How can a binder grip a surface where acidic and basic side chains crowd around small nonpolar patches? It must cover the greasy parts without stranding a charge away from water. That is the problem a YlxR domain-containing protein from Synergistales poses for a nanobody.

The target sequence is: MMTKRRPRTCVACKTEKPKKELIRVVRSPEGHVYVDPTGKGQGRGAYVCSDQNCIEQAKKKDILSKALRTKVPAEIYEDLSQKLGESGNAGQ

The starting nanobody is: EVQLVESGGGLVQPGRSLTLSCAASGFTIKIYYMGWYRQAPGKQRELVAAIFVRSINYADSVKGRFTISRDNAKNSIYLQMNSLRPEDTALYYCAAADVSTNEAYWGQGTQVTVSS

The two are predicted to dock like this:
């Protein structure tokens, strides 16, 4: 059997999911925090569901800052919420 | 079909400027991760600059010299490259990714050569 895709755990809901259902946020070795959908970013990574409830939970408790061991700018959570809201075309 | 078309590369002298453009089609760039990557011969492709919604990330080697920007109306991103150095010589790629699915798309690349 060929190598299987390895699931990752959402830091908010603690559920294992395929990587395609998770958003990767990275702290670079230089300490910069950014969203890394390419998987090419070096550094400490944390995953959160591509789901508005998980993003809001992570924002409320600032879960990504703990997971990445650095202060995560509020823009990271806000940008993820905007992406998920606009991708759904809700209210159109 | 998703397409990314880079332009603006060329041969320039050290200390000069270039502007790269990347026109996207098949999707709306506003909420996509969009970035510039570069690859010099014999080296791995590396991030230069990226924009995701309002968040901007630069490689340390280009901070203060390069600026990424986005024009949602033209569905395009740009890279303003100032104070170019021979070390900036590379094939520059535009990349787009949907952060919720991790699907990434790449352009064909545009060559930037900085030489006397």
């Amino acid at each position: 059997m060929m190598t299987k895709r390895r699931p990752r755990t959402c830091v908010a809901c603690k559920t294992e999911k395929p990587k395609k259902e998770l958003i990767r946020v990275v702290r670079s070795p230089e300490g910069h925090v950014y969203v890394d959908p390419t998987g090419k970013g070096q550094g400490r990574g944390a995953y959160v569901c591509s789901d508005q409830n998980c993003i809001e939970q992570a924002k409320k408790k600032d879960i990504l800052s703990k997971a990445l061991r650095t202060k995560v700018p509020a823009e990271i959570y806000e940008d993820l919420s905007q992406k998920l809201g606009e991708s759904g075309n809700a209210g159109q | 079909e998703v397409q990314l078309v880079e332009s603006g590369g060329g041969l320039v002298q050290p200390g000069r400027s270039l502007t790269l453009s990347c026109a996207a089609s098949g999707f709306t760039i506003k909420i996509y991760y969009m970035g510039w990557y570069r690859q010099a011969p014999g080296k791995q492709r590396e991030l230069v600059a990226a924009i995701f919604v309002r968040s901007i990330n630069y490689a340390d080697s280009v901070k203060g010299r390069f600026t990424i920007s986005r024009d949602n109306a033209k569905n395009s991103i740009y890279l303003q490259m100032n104070s170019l150095r021979p070390e900036d010589t590379a094939l520059y790629y535009c990349a787009a990714a949907d952060v919720s699915t991790n699907e990434a798309y790449w352009g064909q690349g545009t060559q930037v050569t900085v030489s006397s």

All structures and outcomes here are computed rather than measured, so real binding may differ. Each variant is made from the incumbent, the best design so far, and edits always belong to the binder. Numbering runs sequentially along each chain, without an antibody scheme.

Problem: I'm curious whether Asn102Leu, in CDR3, leaves the target bound more firmly than the starting design does.

Solution: No, about as firmly, by prediction. Asparagine hydrogen-bonds to the backbone of target Lys19 and Leu22, whereas leucine lies against the stretch from Lys20 to Ile23. Nonpolar contact may repay the lost bonds. The start remains the incumbent.

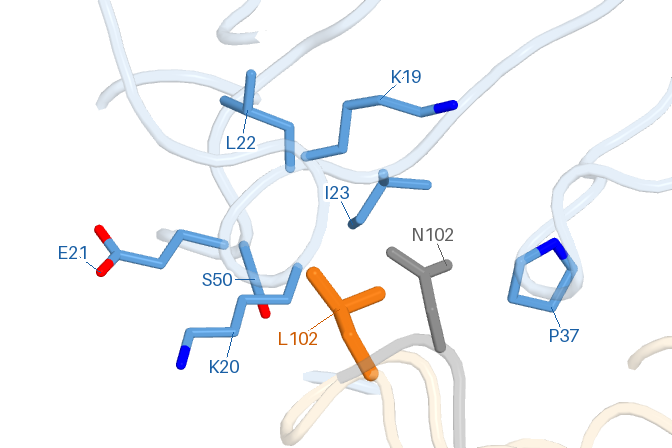
Asn102Leu beside target Lys19 to Ile23, with the old side chain gray, the new one orange and target residues blue. Only one of the repeated predictions is pictured each time, with dashes for its possible hydrogen bonds; the text goes by what most predictions agree on, which may be fewer bonds.

Problem: What is your best estimate: does Phe52Tyr, in CDR2, strengthen, weaken or preserve binding?

Solution: It weakens predicted binding. Phenylalanine nestles among target Val35, Asp79, Leu80 and Lys83, where a strand meets a helix. The tyrosine variant cannot be placed reliably, perhaps because its hydroxyl finds neither room nor a partner there. Phenylalanine stays.

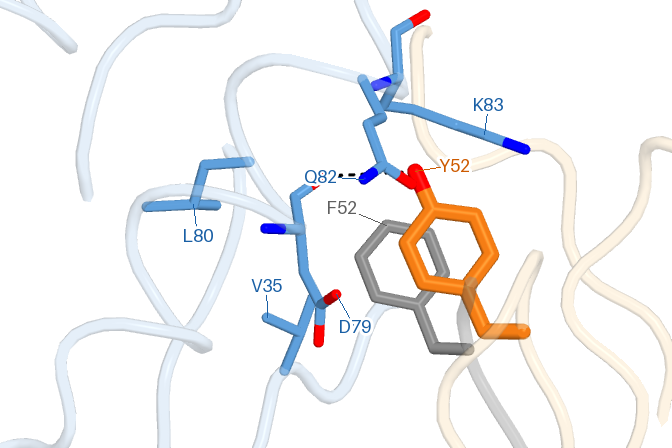
Phe52Tyr among target Val35, Asp79, Leu80 and Lys83.

Problem: What happens to binding if we go with Val53Ile, in CDR2?

Solution: It improves greatly in the model. Valine touches only target Asp79, while isoleucine, one carbon larger, also reaches Gln82 and Lys83 on the next helical turn. Even polar residues have hydrocarbon stems, and covering them plausibly explains the gain. Binder Ser100 also gains a backbone hydrogen bond to target Ser50. This variant becomes the incumbent.

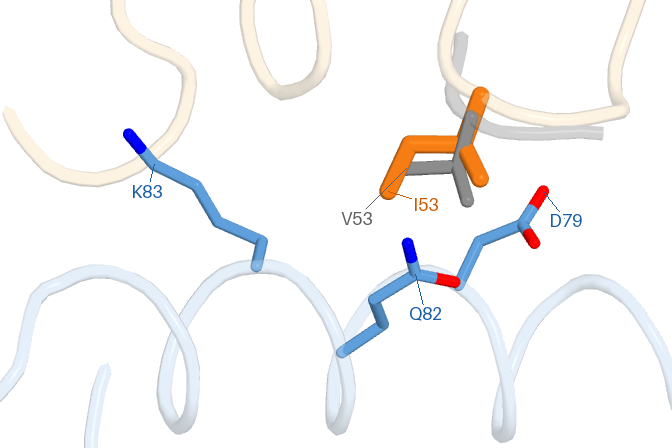
Val53Ile against target Asp79, Gln82 and Lys83.

Problem: Does Phe52Val help or hurt?

Solution: It hurts badly in the prediction, and no dependable binding arrangement emerges. Valine is probably too short to fill the ring's place between target Val35 and Leu80. Together with the tyrosine result, this suggests a site sensitive to both size and polarity. The edit is dropped.

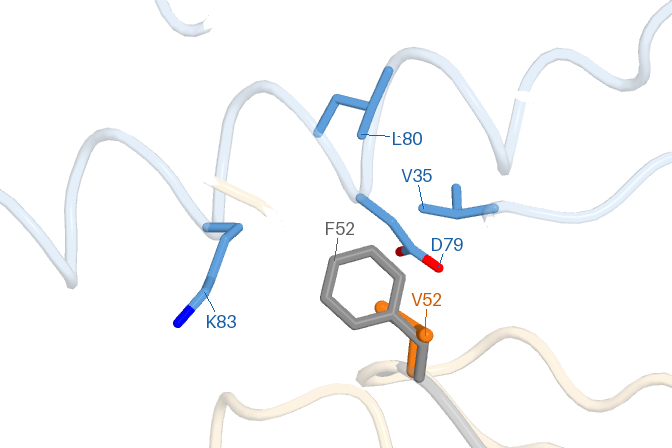
Phe52Val with target Val35, Asp79, Leu80 and Lys83.

Problem: Would you expect Asn57Val in CDR2, with Val99Met and Asn102Trp in CDR3, to hold the target more firmly than the incumbent does?

Solution: No, far less firmly, as modelled. Position 57 still touches target Tyr34, but methionine gives up valine's contacts with target Val35 and Pro37. Tryptophan trades asparagine's hydrogen bonds for contact with target Ile23, Ser50, Leu80 and Lys83. The binder shifts, and its Ile31 leaves the helix. Added bulk may force that move, though no single edit can be blamed. None is kept.

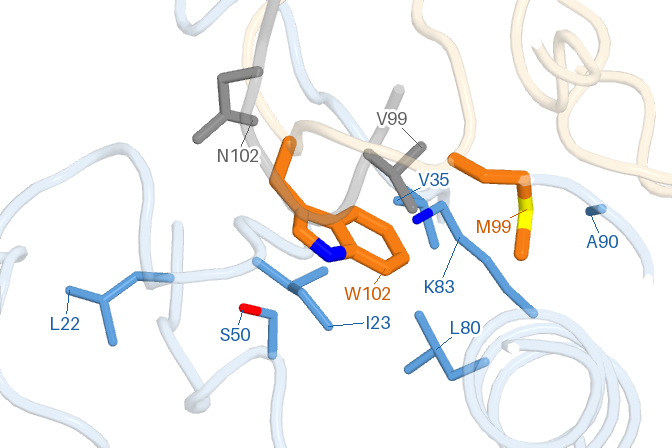
Asn102Trp and Val99Met near target Ile23, Val35, Ser50, Leu80 and Lys83.

Problem: Could you estimate whether Tyr33Ala, in CDR1, strengthens, weakens or preserves binding?

Solution: It weakens it severely, by this computed estimate. Tyrosine rests on the target loop at Pro37 and Thr38, and aromatic faces pair well with proline rings. Alanine presumably removes that support, and the binder's position becomes uncertain. Tyrosine stays.

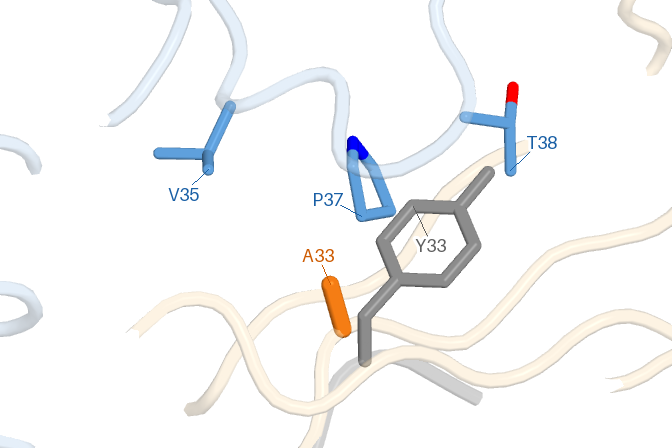
Tyr33Ala beside target Val35, Pro37 and Thr38.

Problem: What happens if we combine Ile31Val in CDR1 with Ser100Gln and Asn102Asp in CDR3?

Solution: Predicted binding gets much weaker. In the incumbent, isoleucine meets target Lys83 and Glu86, serine bonds to target Ser50, and asparagine bonds to the backbone of target Lys19 and Leu22. Aspartate cannot donate hydrogen bonds as asparagine does, which may matter, but without a trustworthy structure or separate tests the cause stays open. The incumbent stands.

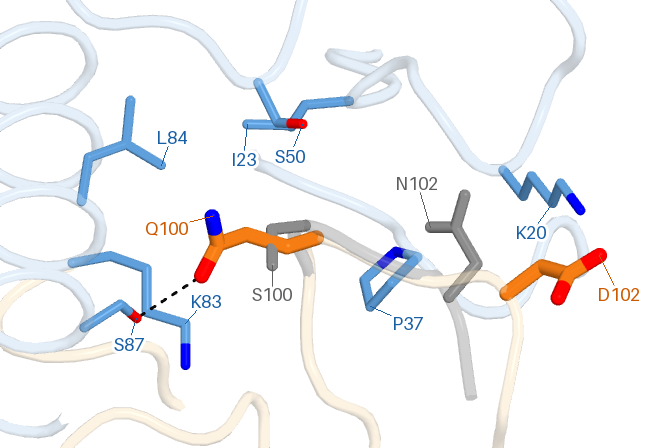
Ser100Gln and Asn102Asp near target Lys20, Ile23, Pro37 and Ser50.

Problem: Does Ser55His, in CDR2, help or hurt?

Solution: Neither, the model suggests. Serine hydrogen-bonds to target Asp79. Histidine holds that residue through a backbone bond, adds a bond to the backbone of target Val33, and touches target Tyr34 and Ile76. The extra contacts bring no clear advantage, so serine stays.

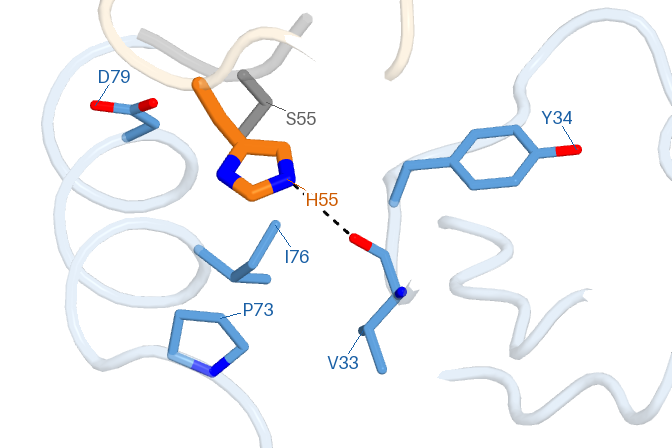
Ser55His among target Val33, Tyr34, Ile76 and Asp79.

Problem: I'd welcome your view on whether Thr101Val, in CDR3, leaves the target bound more firmly.

Solution: No, less firmly, by prediction. Both residues only graze target Lys20, but neighbouring binder Asn102 loses its bond to the backbone of target Leu22. Valine has threonine's shape without its hydroxyl, so that group may help set the loop's conformation. Threonine is retained.

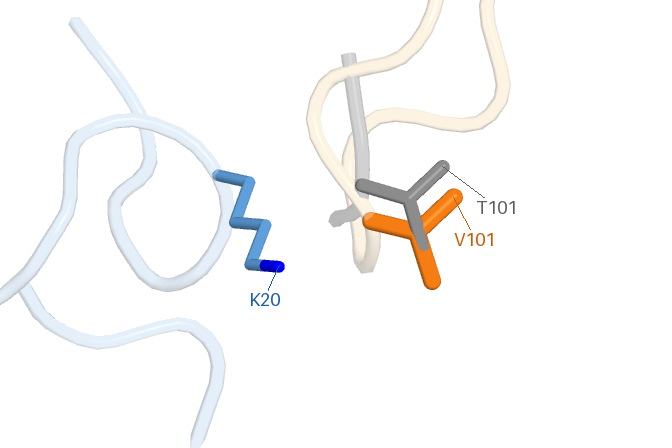
Thr101Val near target Lys20.

Problem: By your estimate, does Tyr33Trp strengthen, weaken or preserve binding?

Solution: It roughly preserves it, as computed. Tryptophan still covers target Pro37 and Thr38 and adds a hydrogen bond to the backbone of target Val35, while binder Arg54 loses its salt bridge to target Glu78. Set beside alanine, this suggests that an aromatic face is what counts. The incumbent is unchanged.

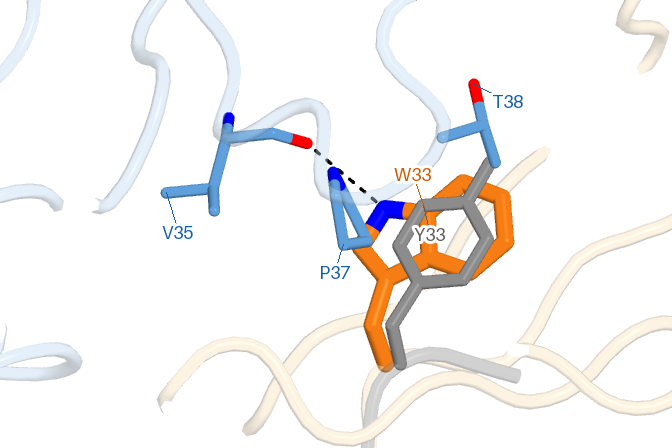
Tyr33Trp beside target Val35, Pro37 and Thr38.

Problem: What happens to binding with Ile53Val, Ser55Thr and Thr101Asp together?

Solution: It gets far weaker in the model. Valine withdraws from target Gln82 and Lys83, threonine keeps serine's bond to target Asp79, and aspartate at 101 still only skims target Lys20. Binder Lys30 also loses its salt bridge to target Glu86. Undoing the earlier gain at 53 is a likely cause, though the other edits may contribute. All are discarded.

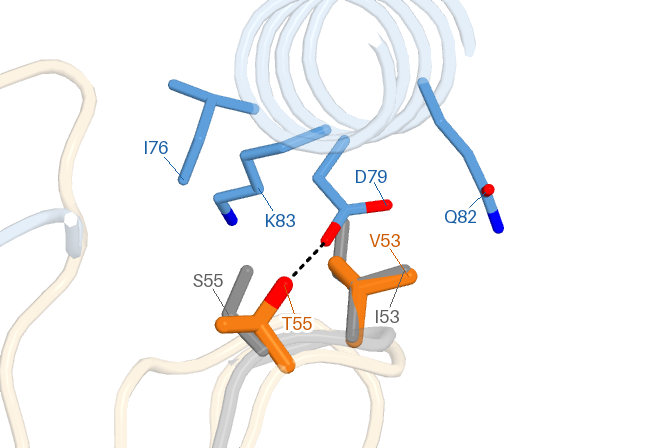
Ile53Val and Ser55Thr along target Ile76, Asp79, Gln82 and Lys83.

Problem: Does Asn57His help or hurt?

Solution: It helps predicted binding. In the incumbent, asparagine touches only target Tyr34. Histidine lies against both His32 and Tyr34 on that target strand and hydrogen-bonds to His32, so a flat, polar ring seems to suit these aromatic neighbours. Binder Leu47 now meets target Tyr34 too, and binder Arg54 exchanges its bridge to target Glu78 for a bond to Gln82. This variant becomes the incumbent.

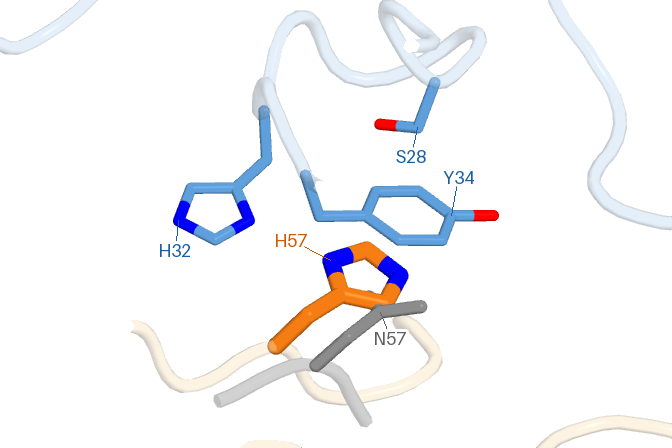
Asn57His beside target Ser28, His32 and Tyr34.

Problem: I wonder whether Thr28Ser in CDR1, with Arg54Ser and His57Asn in CDR2, gives a firmer hold than the incumbent has.

Solution: No, the predicted hold is looser. Position 28 has no lasting contact either way. Serine at 54 hydrogen-bonds to target Asp79 but lacks arginine's salt bridge there and its reach to target Gln82. Asparagine at 57 lets go of target His32, reversing the previous gain. Either loss could contribute, and the incumbent stays.

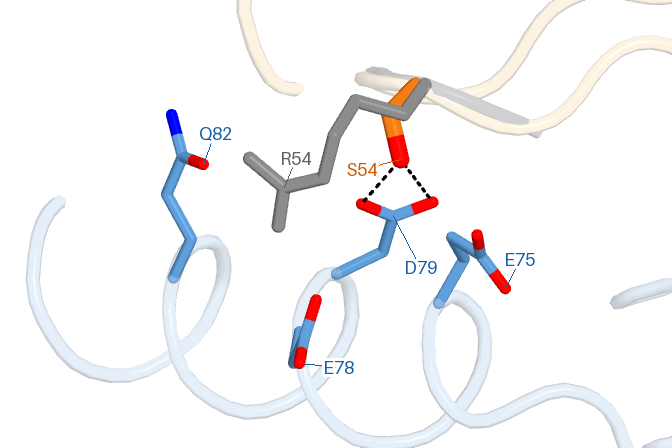
Arg54Ser near target Glu75, Glu78, Asp79 and Gln82.

Problem: Would you estimate that Ile31Lys strengthens, weakens or preserves binding?

Solution: It weakens it sharply, by prediction. Isoleucine leans on target Lys83 and Glu86; lysine forms a backbone hydrogen bond with the former and a salt bridge with the latter. However, binder Arg54 and His57 lose their bonds to target Gln82 and His32. An exposed charge pair may be poor payment for lost nonpolar packing and a disturbed CDR2. The edit is rejected.

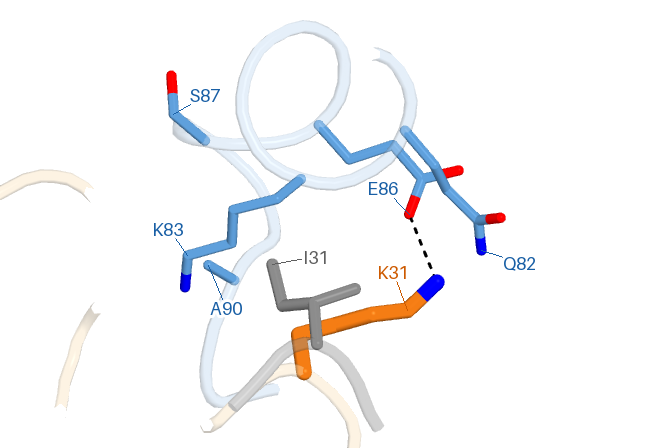
Ile31Lys against target Gln82, Lys83 and Glu86.

Problem: What happens if we go with Ile56Phe, in CDR2?

Solution: Nothing really; expected binding is roughly unchanged. Either side chain merely brushes target His32, so the larger ring apparently has nothing to cover. Isoleucine stays.

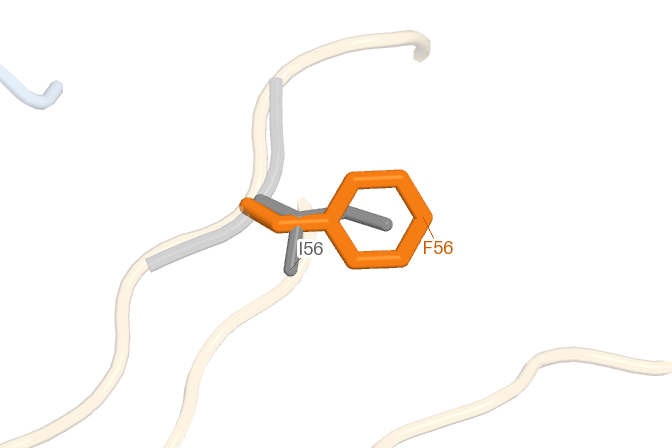
Ile56Phe, with no target residue near enough to be drawn.

Problem: Does Thr101Gln help or hurt?

Solution: It hurts greatly, as modelled. Contact with target Lys20 remains marginal, yet binder Asn102 again loses its bond to target Leu22, and binder His57 parts from target His32. Glutamine is polar, so polarity alone seems insufficient; the loop may need threonine's compact shape and hydroxyl together. Threonine is kept.

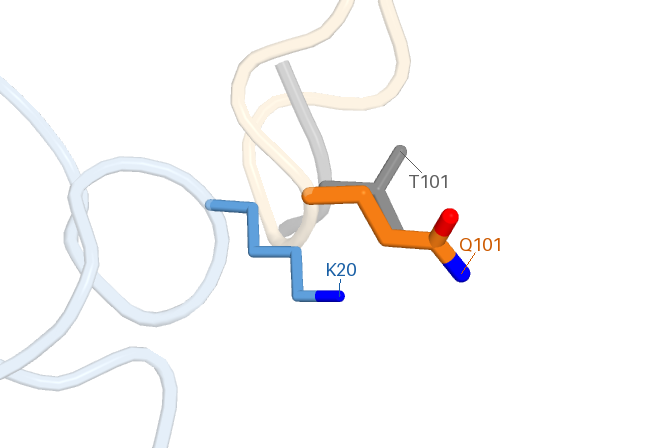
Thr101Gln near target Lys20.

Problem: I'm curious whether Thr28Ser alone leaves the target bound more firmly.

Solution: No, about as firmly, by prediction. Neither residue makes a persistent contact with the target. This suggests that the earlier setback involving this edit came from its partners at 54 and 57. The incumbent stands.

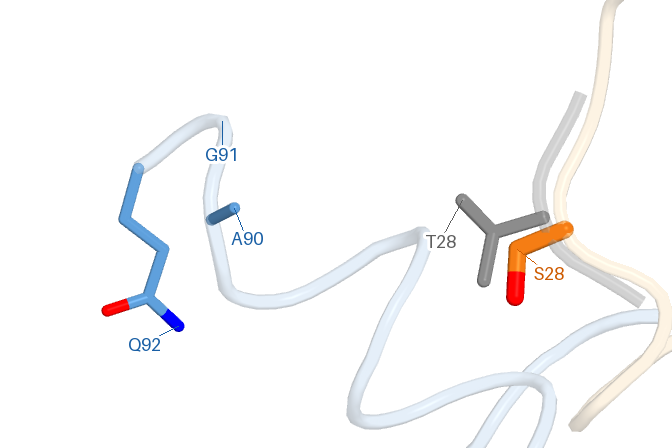
Thr28Ser with target Ala90, Gly91 and Gln92.

Problem: What is your best estimate for Lys30Arg and Ile31Leu in CDR1, with Ser55Thr: do they strengthen, weaken or preserve binding?

Solution: They strengthen it, by this computed estimate. Arginine keeps the salt bridge to target Glu86. Leucine still touches Glu86 but meets target Gln82 in place of Lys83. Threonine retains serine's bonds to target Asp79 and adds contact with Glu75. Binder Arg54 also reaches target Glu75 and regains its bridge to Glu78. These conservative edits may improve the fit along the helix, though their shares cannot be separated. All are carried forward.

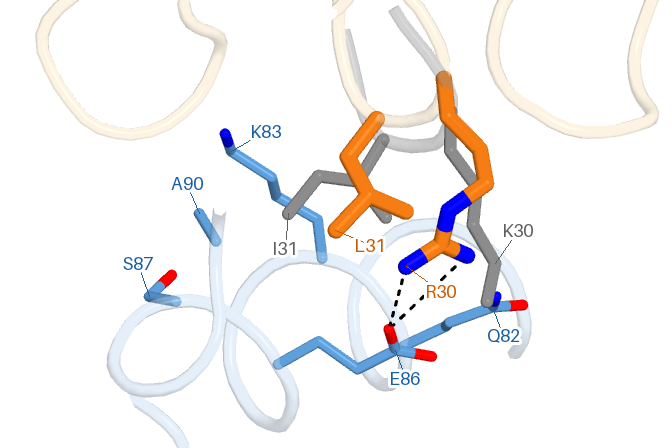
Ile31Leu and Lys30Arg beside target Gln82, Lys83 and Glu86.

The best design overall carries Lys30Arg, Ile31Leu, Val53Ile, Ser55Thr and Asn57His. It is predicted to bind far better than the start, and its interface is modelled with confidence.

Its sequence is: EVQLVESGGGLVQPGRSLTLSCAASGFTIRLYYMGWYRQAPGKQRELVAAIFIRTIHYADSVKGRFTISRDNAKNSIYLQMNSLRPEDTALYYCAAADVSTNEAYWGQGTQVTVSS

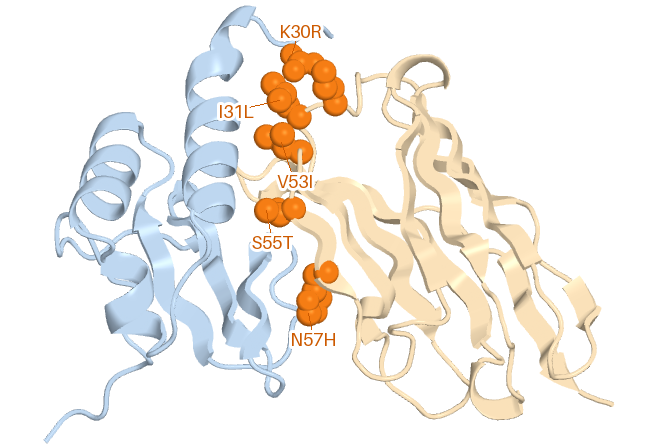
The final complex, with the target pale blue, the binder pale orange and side chains that differ from the start as orange spheres.

The predictions favor a binder whose CDR2 fits closely along the target helix from Glu75 to Glu86. That means phenylalanine at binder position 52, between helix and strand, and isoleucine at 53, over the stems of polar side chains. The best design also has arginine at 54 facing target Glu78 and Asp79, and a small hydroxyl residue at 55, though histidine is tolerated there. Histidine at 57 suits target His32 and Tyr34.

In CDR1, the favored pattern is a positive charge at 30 facing target Glu86, a branched nonpolar residue at 31, and an aromatic ring at 33 over target Pro37. In CDR3, it is threonine at 101, despite its slight contact, and asparagine or leucine at 102. The edits tried at 28 and 56 make little difference.

The predictions argue against shrinking or hydroxylating binder Phe52, stripping the ring from 33, placing lysine at 31, or replacing Thr101, and they cast doubt on enlarging 99 and 102 together. A new hydrogen bond or salt bridge is worth judging by what the rest of the interface gives up for it.